# Reading a Binding Site: A Small Helical Binder on a CENP-V/GFA Domain

The target is a CENP-V/GFA domain-containing protein from Myxococcota. Its binding site poses a mixed chemical problem: exposed aromatic rings want greasy partners, several arginines want negative charge, and a glycine-rich loop offers backbone but almost no side chain. A binder must satisfy all three at once. The one followed here has 63 residues in three helices, with helix 1 lying along much of the site.

Everything below is computed, not measured: the contacts come from predicted structures, and each change in binding reflects how a structure prediction model rated that variant's interface.

Target sequence: MTTSLSGSCHCGNLSLELHIPAGVVPAARACQCSFCRGRRARWTSVPAGEVVLAVADSAALSRYRFGTRTADFLVCARCGGAIAVACELEGSLYAVVNVDCIAALRDRELDTAPSSFDGEDVDARLMRRQRSWTPARWRPR

Starting binder sequence: GEEDERRADRVADAFISFLGEEMDYELTPETLERLERIKEEYKKTGDFEKFMKDLAEIGEEAQ

This is the structural model for those sequences.
Amino acid sequence: MTTSLSGSCHCGNLSLELHIPAGVVPAARACQCSFCRGRRARWTSVPAGEVVLAVADSAALSRYRFGTRTADFLVCARCGGAIAVACELEGSLYAVVNVDCIAALRDRELDTAPSSFDGEDVDARLMRRQRSWTPARWRPR
Amino acid sequence: GEEDERRADRVADAFISFLGEEMDYELTPETLERLERIKEEYKKTGDFEKFMKDLAEIGEEAQ
Repeated sequence: MTTSLSGSCHCGNLSLELHIPAGVVPAARACQCSFCRGRRARWTSVPAGEVVLAVADSAALSRYRFGTRTADFLVCARCGGAIAVACELEGSLYAVVNVDCIAALRDRELDTAPSSFDGEDVDARLMRRQRSWTPARWRPR
Repeated sequence: GEEDERRADRVADAFISFLGEEMDYELTPETLERLERIKEEYKKTGDFEKFMKDLAEIGEEAQ
């Protein structure tokens, strides 16, 4: 049995549905640097879950590859809402989800567990995503 | 415009948070100034594609 939570960018163009196994509470990751303190940008992932991503108007989906060109930052060009960052690994898609896009979570206090990735090379980062990010798929159009 | 400013702020907030949480990135004063310049340019031009490209370059350099 799963719990399903819906989210979207501010205008609704980009949306997602996060399917969480029963009894699992999503943890959020929030950067505590001086820029990010007091801002609501938090990321979550549920490795045992699934996230279904959808777009209504693909012309307004901005997709930019970041880092080592391995992850796509998914942003709505209309409203600036970023719903997820996605990475394709060996034919499978994985994502972290912007908590602010999910009404049921946006105002909740969620556990955070800051992590250090010191010494992490590209291969180790990709393996971490495969292990810790959310299995994802695009809703067929 | 002011709508452009809100849009840029939303994107920048999410982007910097992602870098900090998933790539162990630390924002320097130099990069903060660069981010402000990128946002100001977008506010003047409305060119969202260039804004995203410039922002993505910060992420490229975070490696």

Each step was compared with the working design, meaning the best version so far.

## The end of helix 1 and the arginine cluster

Step 1 combined three changes: Glu21 to Asp, Asp24 to Phe and Met52 to Gly. In the starting binder, Glu21, late in helix 1, lay against the target's Arg29, Ala30 and Cys31. Asp24, in the following loop, touched Phe117, and Met52, in helix 3, covered Tyr64 and Phe73. The triple variant was predicted to grip the target far less tightly, so the starting binder remained the working design. Asp21 did form a salt bridge with Arg29, and Phe24 reached Phe117 and Arg128, but Gly52 left Tyr64 and Phe73 largely uncovered. That loss of greasy surface may have contributed.

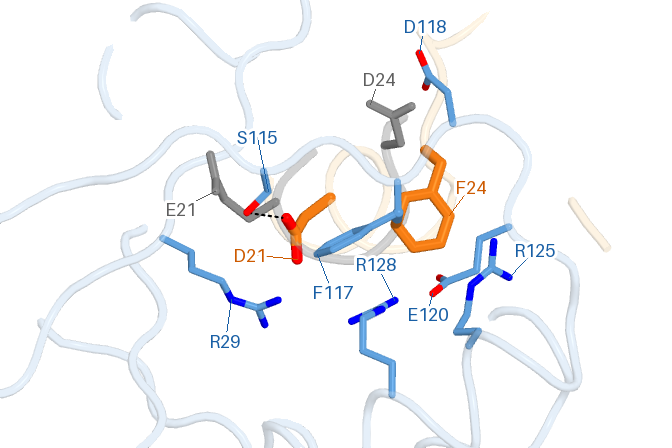
Binder changes Glu21 to Asp and Asp24 to Phe, near target residues Arg29, Phe117 and Arg128. Only one of the repeated predictions is pictured each time, with dashes for its possible hydrogen bonds; the discussion ignores those that don't recur across predictions.

Step 2 made four changes: Asp13 to Ser, Ile16 to Ala and Ser17 to Ala in helix 1, and Glu49 to Asp in helix 3. Asp13 had a salt bridge with the target's Arg39, Ile16 covered Phe35, Ser17 hydrogen-bonded to the backbone of Ala41, and Glu49's own backbone bonded to Tyr64. For this set, predicted binding was about steady, and the working design was kept. Ser13 still hydrogen-bonded to Arg39, and both new alanines kept their neighbors, which may be why so much trimming cost little.

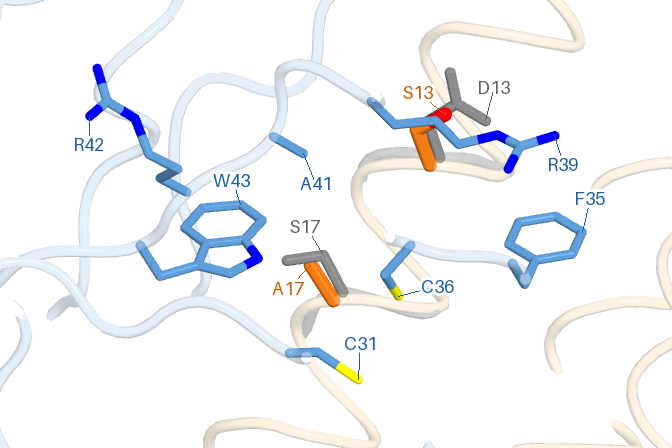
Binder changes Ser17 to Ala and Asp13 to Ser, near target residues Phe35, Arg39 and Ala41.

## The glycine loop and the phenylalanine patch

Step 3 tested Val11 to Leu, Phe15 to Gln and Ala56 to Leu. Val11, in helix 1, sat on the target's Gly80; Phe15, one turn on, covered Phe66 and Phe73; Ala56, in helix 3, touched Phe66. Evaluated together, these changes gave a binder predicted to bind more weakly than the working design, which stood. Leu11 and Leu56 both gained contacts, while Gln15 kept only a faint touch on Phe73. A polar side chain is a poor match for two phenylalanines, a plausible reason for the drop.

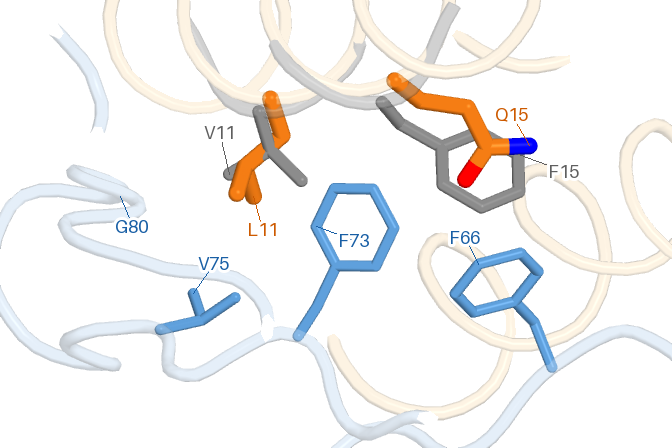
Binder changes Val11 to Leu and Phe15 to Gln, near target residues Phe66, Phe73, Val75 and Gly80.

Step 4 brought Arg7 to Lys in helix 1, with Lys53 to Arg and Glu60 to Asp in helix 3. Arg7 had hydrogen-bonded to the backbone of the target's Arg78 and rested on Arg78, Cys79 and Gly80; Lys53 and Glu60 made only glancing contacts. What this trio did to predicted binding was improve it, and it became the working design. Lys7 now bonded to the backbone of Ala77, Arg53 lay on Tyr64, and Asp60 bonded to the backbone of Gly67. The shorter acid may suit that loop better, though the three effects cannot be separated.

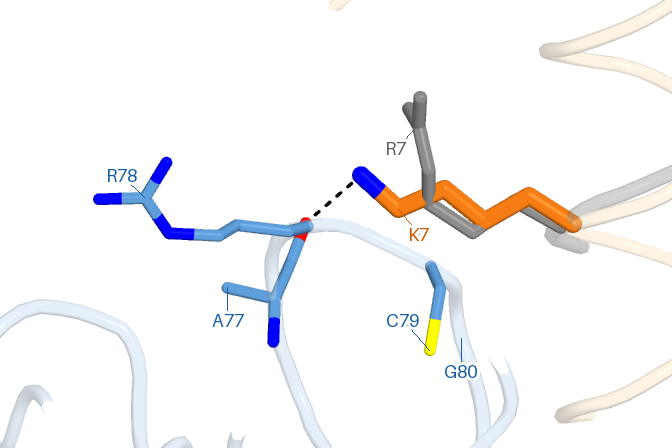
Binder change Arg7 to Lys, near target residues Ala77, Arg78, Cys79 and Gly80.

Step 5 tried Arg10 to Ala, Asp13 to Glu and Leu35 to Phe. Arg10, in helix 1, covered the target's His10 and Gly80 and hydrogen-bonded to the backbone of Cys79. Asp13 held its salt bridge with Arg39, and Leu35, in helix 2, had no steady contact. With these changes, binding was predicted to deteriorate, and the working design was unchanged. Ala10 barely reached Gly80, and Glu13 lost the salt bridge despite keeping its charge. The missing polar contacts are a likely cause.

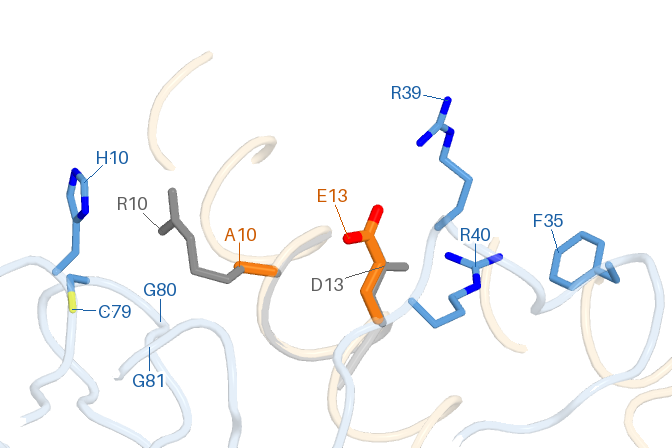
Binder changes Asp13 to Glu and Arg10 to Ala, near target residues His10, Arg39, Cys79 and Gly80.

## Charge and size along helix 1

Step 6 joined Asp13 to Gln, Ala14 to Leu and Glu22 to Gln, all in helix 1. Asp13 paired with the target's Arg39, Ala14 packed against Phe73 while its backbone bonded to Trp43, and Glu22 made salt bridges with Arg128 and Arg129. This form was predicted to grip the target less tightly, and the working design carried on. Gln22 hydrogen-bonded to Arg128 and Trp133, and Leu14 found more surface, but both salt bridges at position 22 were gone. Losing negative charge beside arginines probably hurt.

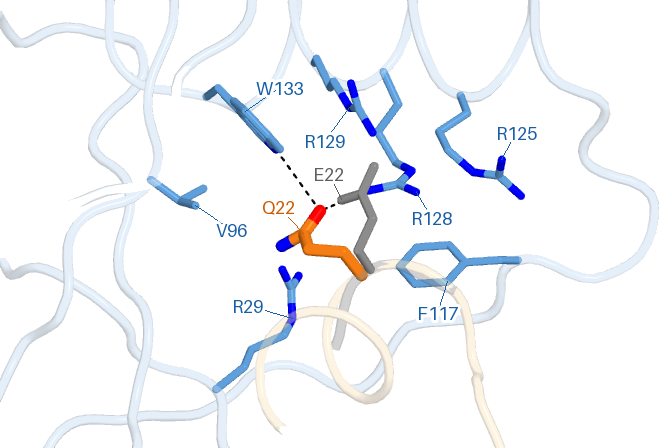
Binder change Glu22 to Gln, near target residues Arg125, Arg128, Arg129 and Trp133.

Step 7 changed Ser17 to Ala, Met23 to Glu and Asp24 to Gly. Ser17 hydrogen-bonded to the backbone of the target's Ala41; Met23, at the end of helix 1, lay on Arg125; Asp24 bonded to the backbone of Phe117. For this combination, predicted binding was higher, and it became the working design. Ala17 stayed against Ala41, and Gly24 nearly let go of Phe117, but Glu23 formed salt bridges with Arg125 and Arg129. That added charge pairing is the most obvious gain.

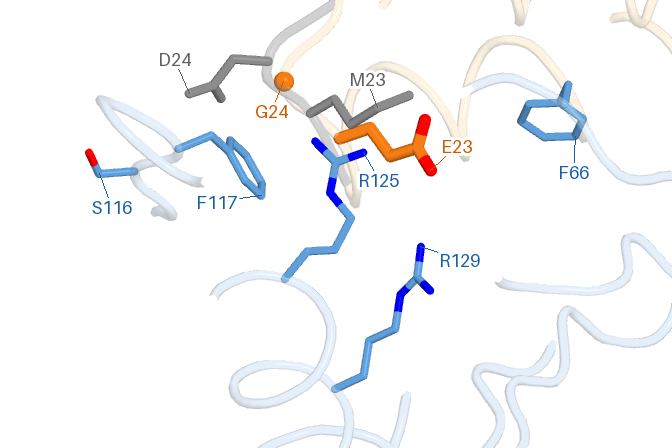
Binder changes Met23 to Glu and Asp24 to Gly, near target residues Phe117, Arg125 and Arg129.

Step 8 altered Asp13 to Ser and Gly20 to Ala in helix 1, and Tyr25 to Val and Leu27 to Ile in the loop after it. By now Asp13 only grazed the target's Ala41, Gly20 grazed Phe117, Tyr25 grazed Cys33, and Leu27 sat on Phe35. Evaluated as a set, they gave a binder predicted to bind more strongly than its predecessor, and it became the working design. Ser13 lay on Phe35 and Arg39, Ala20 reached Cys31, and Ile27 moved to Cys33, while Val25 made no steady contact. Better small-scale fit along helix 1 may explain the gain.

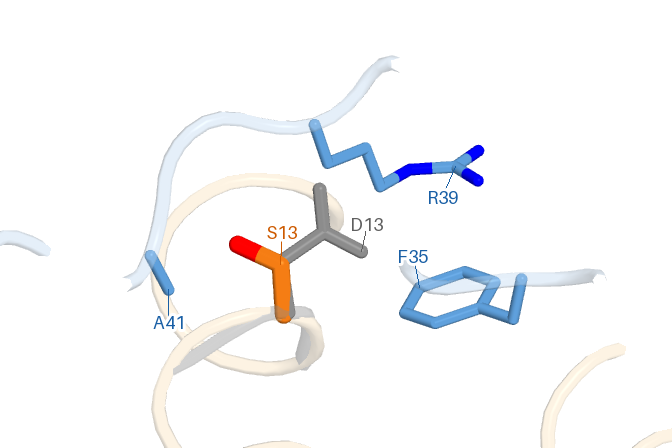
Binder change Asp13 to Ser, near target residues Phe35, Arg39 and Ala41.

## Back to the glycine loop and helix 3

Step 9 changed Asp9 to Gln, Arg10 to Asn and Val11 to Gln in helix 1, and Gly59 to Ile in helix 3. Asp9 and Gly59 made only light contacts. Arg10 held the target's His10 and the backbone of Cys79, and Val11 covered Val75 and Gly80, with a backbone-to-backbone bond to Gly80. What this set did to predicted binding was reduce it severely, so the working design stood. Gln9 and Ile59 gained contacts, but Asn10 had none that were steady and Gln11 only light ones. Loss of the grip on the glycine loop is the likeliest reason.

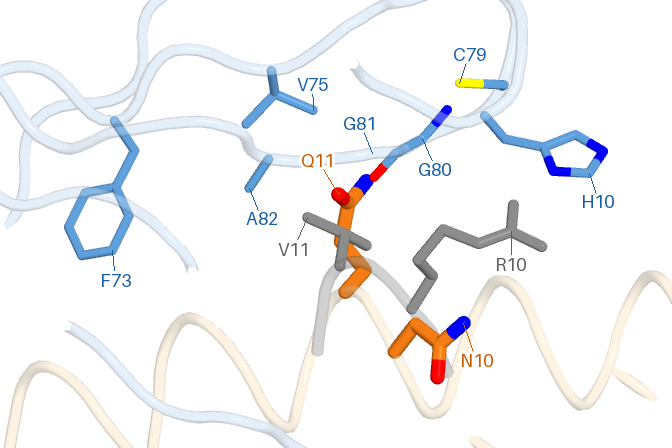
Binder changes Val11 to Gln and Arg10 to Asn, near target residues His10, Val75, Cys79 and Gly80.

Step 10 combined Leu19 to Val in helix 1 with Arg53 to Val, Ala56 to Glu and Asp60 to Thr in helix 3. Leu19 packed on the target's Phe66, Arg53 had no steady contact, Ala56 was only close by, and Asp60 paired with Arg69 and bonded to the backbone of Gly67. With these changes, binding was predicted to deteriorate sharply, and the working design was retained. Thr60 kept the Gly67 bond, and Glu56 took over a salt bridge with Arg69. The contacts alone do not explain so large a fall.

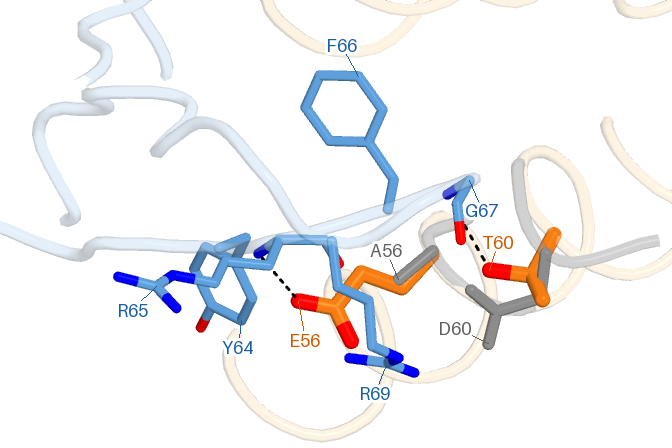
Binder changes Ala56 to Glu and Asp60 to Thr, near target residues Arg65, Gly67 and Arg69.

Step 11 put together Arg10 to Ala, Leu35 to Phe, Glu49 to Asp and Ala56 to Leu. Arg10 still held the target's His10 and Cys79 backbone, Leu35 rested on Phe35, and Glu49 and Ala56 made light contacts in helix 3. This version was predicted to grip the target less tightly, and the working design stayed. Phe35 of the binder kept its target namesake, Asp49 bonded to Tyr64 and Leu56 gained Tyr64 and Phe66, yet Ala10 merely brushed Gly80. The lost arginine contacts may have outweighed those gains.

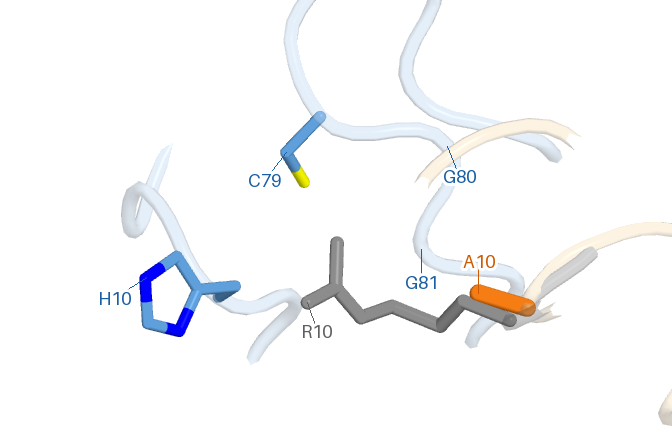
Binder change Arg10 to Ala, near target residues His10, Cys79 and Gly80.

## The acidic pair and its aromatic neighbors

Step 12 made the changes Asp9 to Tyr, Arg10 to Ser, Glu22 to Trp and Lys39 to Ser. Asp9 was lightly engaged, Arg10 held the glycine loop, and Lys39, in helix 2, sat near the target's like-charged Arg39. Glu22 had salt bridges with Arg29 and Arg128 and a hydrogen bond to Trp133. For this set, predicted binding was far lower, and the working design was kept. Trp22 spread over Trp43 and Trp133, and Tyr9 reached Phe35, but the position 22 salt bridges vanished and Ser10 hardly touched Gly80. Either loss could matter.

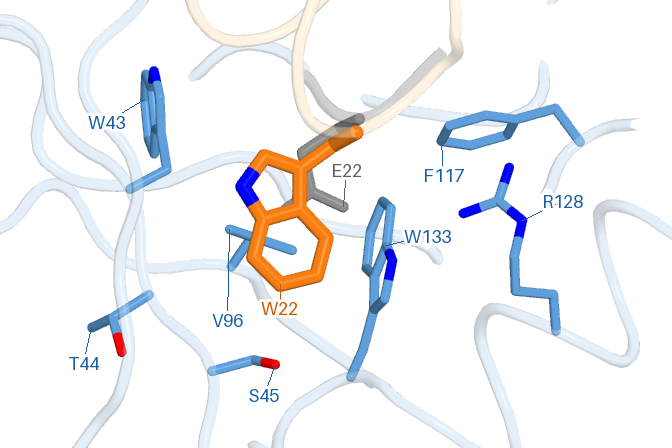
Binder change Glu22 to Trp, near target residues Trp43, Val96, Arg128 and Trp133.

Step 13 tested Glu21 to Gln in helix 1, Lys43 to Val in helix 2 and Gly59 to Ala in helix 3. Glu21 packed on the target's Arg29, Ala30 and Cys31, Lys43 touched nothing steadily, and Gly59 lay near Phe66. Evaluated together, they gave a binder predicted to bind about as strongly as the working design, which was not replaced. Gln21 hydrogen-bonded to the backbone of Ala41 and Trp43, and Ala59 packed on Phe66. Those new contacts may have offset small losses elsewhere.

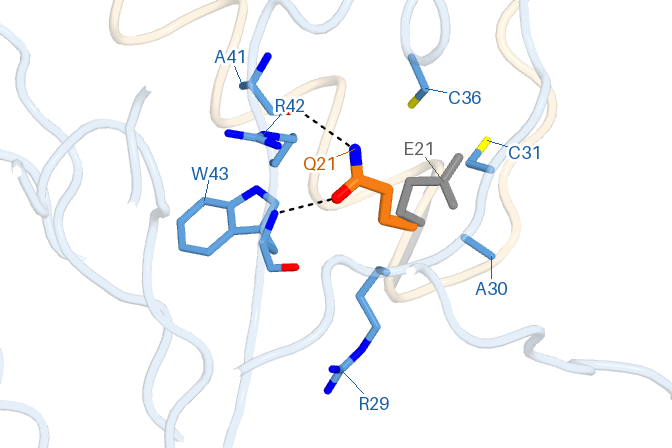
Binder change Glu21 to Gln, near target residues Arg29, Cys36, Ala41 and Trp43.

Step 14 brought in Ala14 to Gly, Glu22 to Ile, Leu32 to Met and Asp60 to Gln. Ala14's backbone bonded to the target's Trp43, Glu22 paired with Arg29 and Arg128, Leu32 in helix 2 covered Phe35, and Asp60 paired with Arg69. What this did to predicted binding was reduce it greatly, leaving the working design in place. Gly14 and Met32 kept their contacts, and Ile22 packed on Trp43 and Trp133, but two acids had gone from beside arginines. That shared loss of charge is a reasonable suspect.

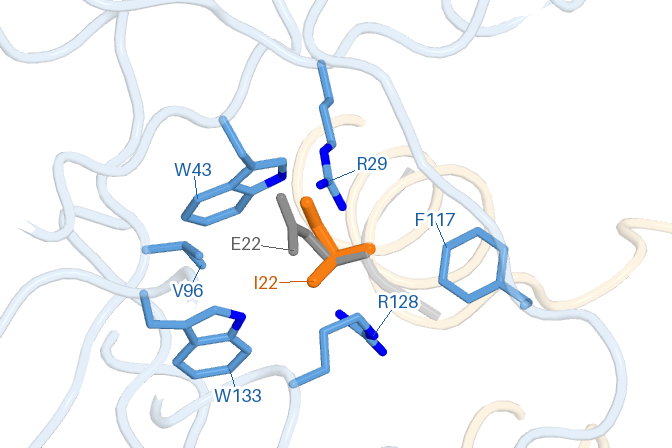
Binder change Glu22 to Ile, near target residues Arg29, Trp43, Arg128 and Trp133.

Step 15 changed Lys7 to Arg, Glu22 to Gln and Glu23 to Met. Lys7 bonded to the backbone of the target's Ala77 and Arg78; Glu22 paired with Arg29 and Arg128, and Glu23 with Arg125 and Arg129. With these three, binding was predicted to weaken, and the working design persisted. Arg7 kept only the Arg78 bond, Gln22 packed on Trp43, and Met23 barely met Arg125. Four salt bridges disappeared, which fits the decline.

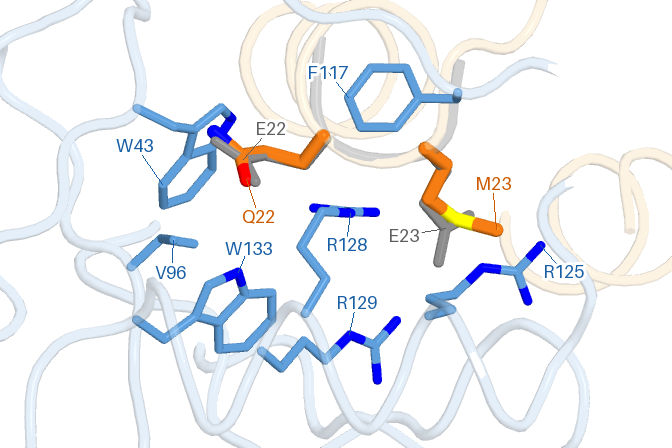
Binder changes Glu22 to Gln and Glu23 to Met, near target residues Arg125, Arg128, Arg129 and Trp133.

Step 16 paired Phe15 to Tyr and Phe18 to Leu with Asp60 to Gln. Phe15 covered the target's Phe66 and Phe73, Phe18 filled a pocket lined by Trp43, Phe66, Val85, Val96 and Trp133, and Asp60 paired with Arg69. The variant was predicted to grip the target far less tightly, and the working design held. Tyr15 kept both phenylalanines, whereas Leu18 lost Val96 and Trp133, and Gln60 kept only a hydrogen bond to Arg69. The smaller, non-aromatic side chain at 18 probably filled its pocket less well.

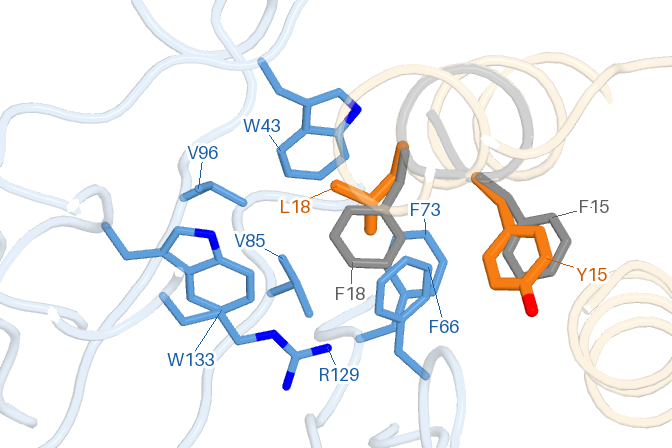
Binder changes Phe18 to Leu and Phe15 to Tyr, near target residues Trp43, Phe66, Val96 and Trp133.

Step 17 gathered Asp9 to Glu, Glu21 to Gln, Glu23 to Met and Asp60 to Glu. Asp9 sat lightly near the target's Phe35 and Arg39, Glu21 packed on Arg29, Glu23 paired with Arg125 and Arg129, and Asp60 with Arg69. For this group, predicted binding was lower, and the working design went forward. Gln21 again bonded to the backbone of Ala41 and Trp43, and Glu60 kept its Gly67 bond, but the salt bridges at 23 and 60 were lost, a likely cost.

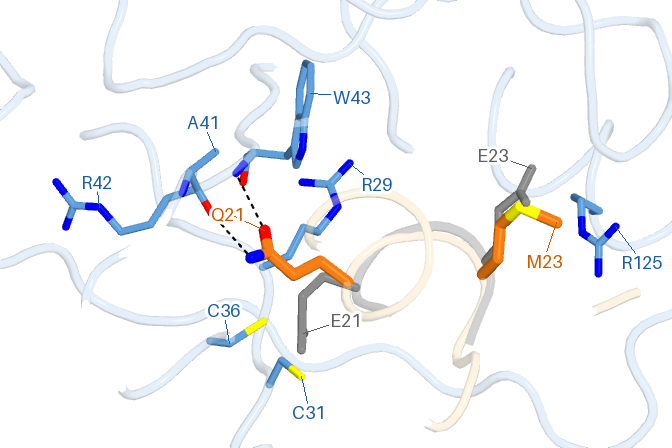
Binder changes Glu21 to Gln and Glu23 to Met, near target residues Arg29, Ala41, Trp43 and Arg125.

Step 18 combined Arg10 to Ala, Ser13 to Asp, Ile16 to Ala and Glu23 to Met. Arg10 held the target's His10 and Cys79 backbone, Ser13 lay on Phe35 and Arg39, Ile16 covered Phe35 and Cys36, and Glu23 paired with Arg125 and Arg129. Evaluated as a set, they gave a binder predicted to bind more weakly than the working design. Asp13 regained a salt bridge with Arg39, but Ala10 and Met23 made only faint contacts. One recovered charge pair apparently did not make up for those losses.

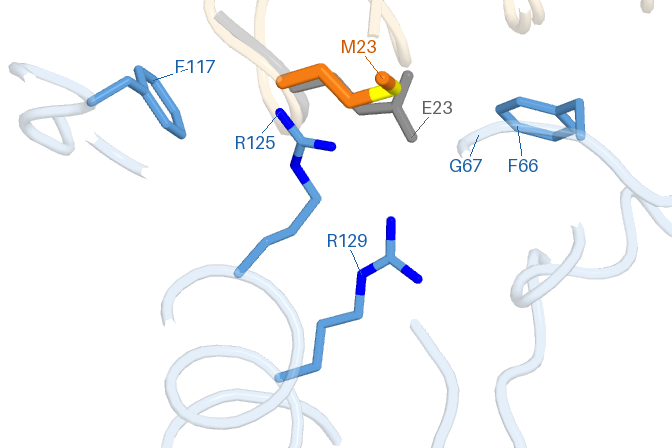
Binder change Glu23 to Met, near target residues Phe66, Phe117, Arg125 and Arg129.

The best design overall was therefore the one formed at step 8, predicted to bind far more strongly than the starting binder.

Final binder sequence: GEEDERKADRVASAFIAFLAEEEGVEITPETLERLERIKEEYKKTGDFEKFMRDLAEIGDEAQ

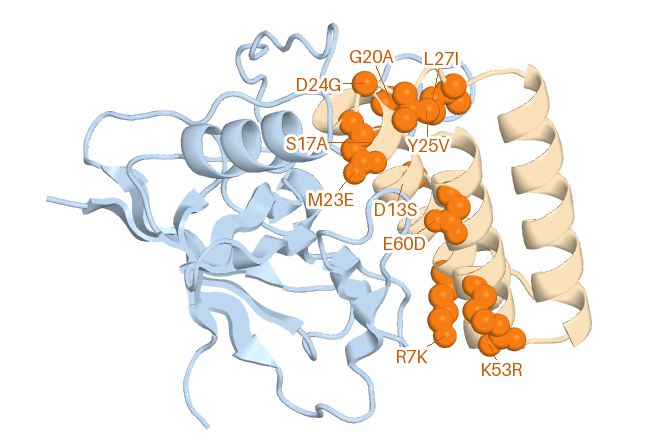
The whole final complex, with the target in pale blue, the binder in pale orange, and side chains that differ from the start as orange spheres.

## What this target wants from a binder

The predictions favor a helix 1 that is greasy in its middle and acidic at its end. Positions 15 and 18 face the target's aromatic patch and appear to need phenylalanine: the variants with glutamine at 15 or leucine at 18 fell, though other changes accompanied both. Position 14 is best left as alanine, since sets with leucine or glycine there also did worse.

Positions 22 and 23 sit among Arg29, Arg125, Arg128 and Arg129, and glutamate is favored at both. Every set that replaced Glu22, whether with glutamine, tryptophan or isoleucine, lost ground, as did every set that returned 23 to methionine. Extra greasy contact did not visibly repay the lost charge.

At the glycine loop, the predictions favor a long basic side chain at 10 and valine at 11. Alanine, asparagine and serine at 10 all appeared in weaker sets. In helix 3, aspartate at 60 looks best suited to Gly67 and Arg69; threonine, glutamine and glutamate each came with a decline. Positions 13, 17 and 21 seem more forgiving: serine at 13, alanine at 17 and glutamine at 21 each appeared in at least one set that held steady or improved.

What to avoid, then, is polarity against the phenylalanines, neutral side chains among the arginines, and a short side chain at position 10. Because every step mixed several changes, these remain leanings, and single changes would be needed to confirm them.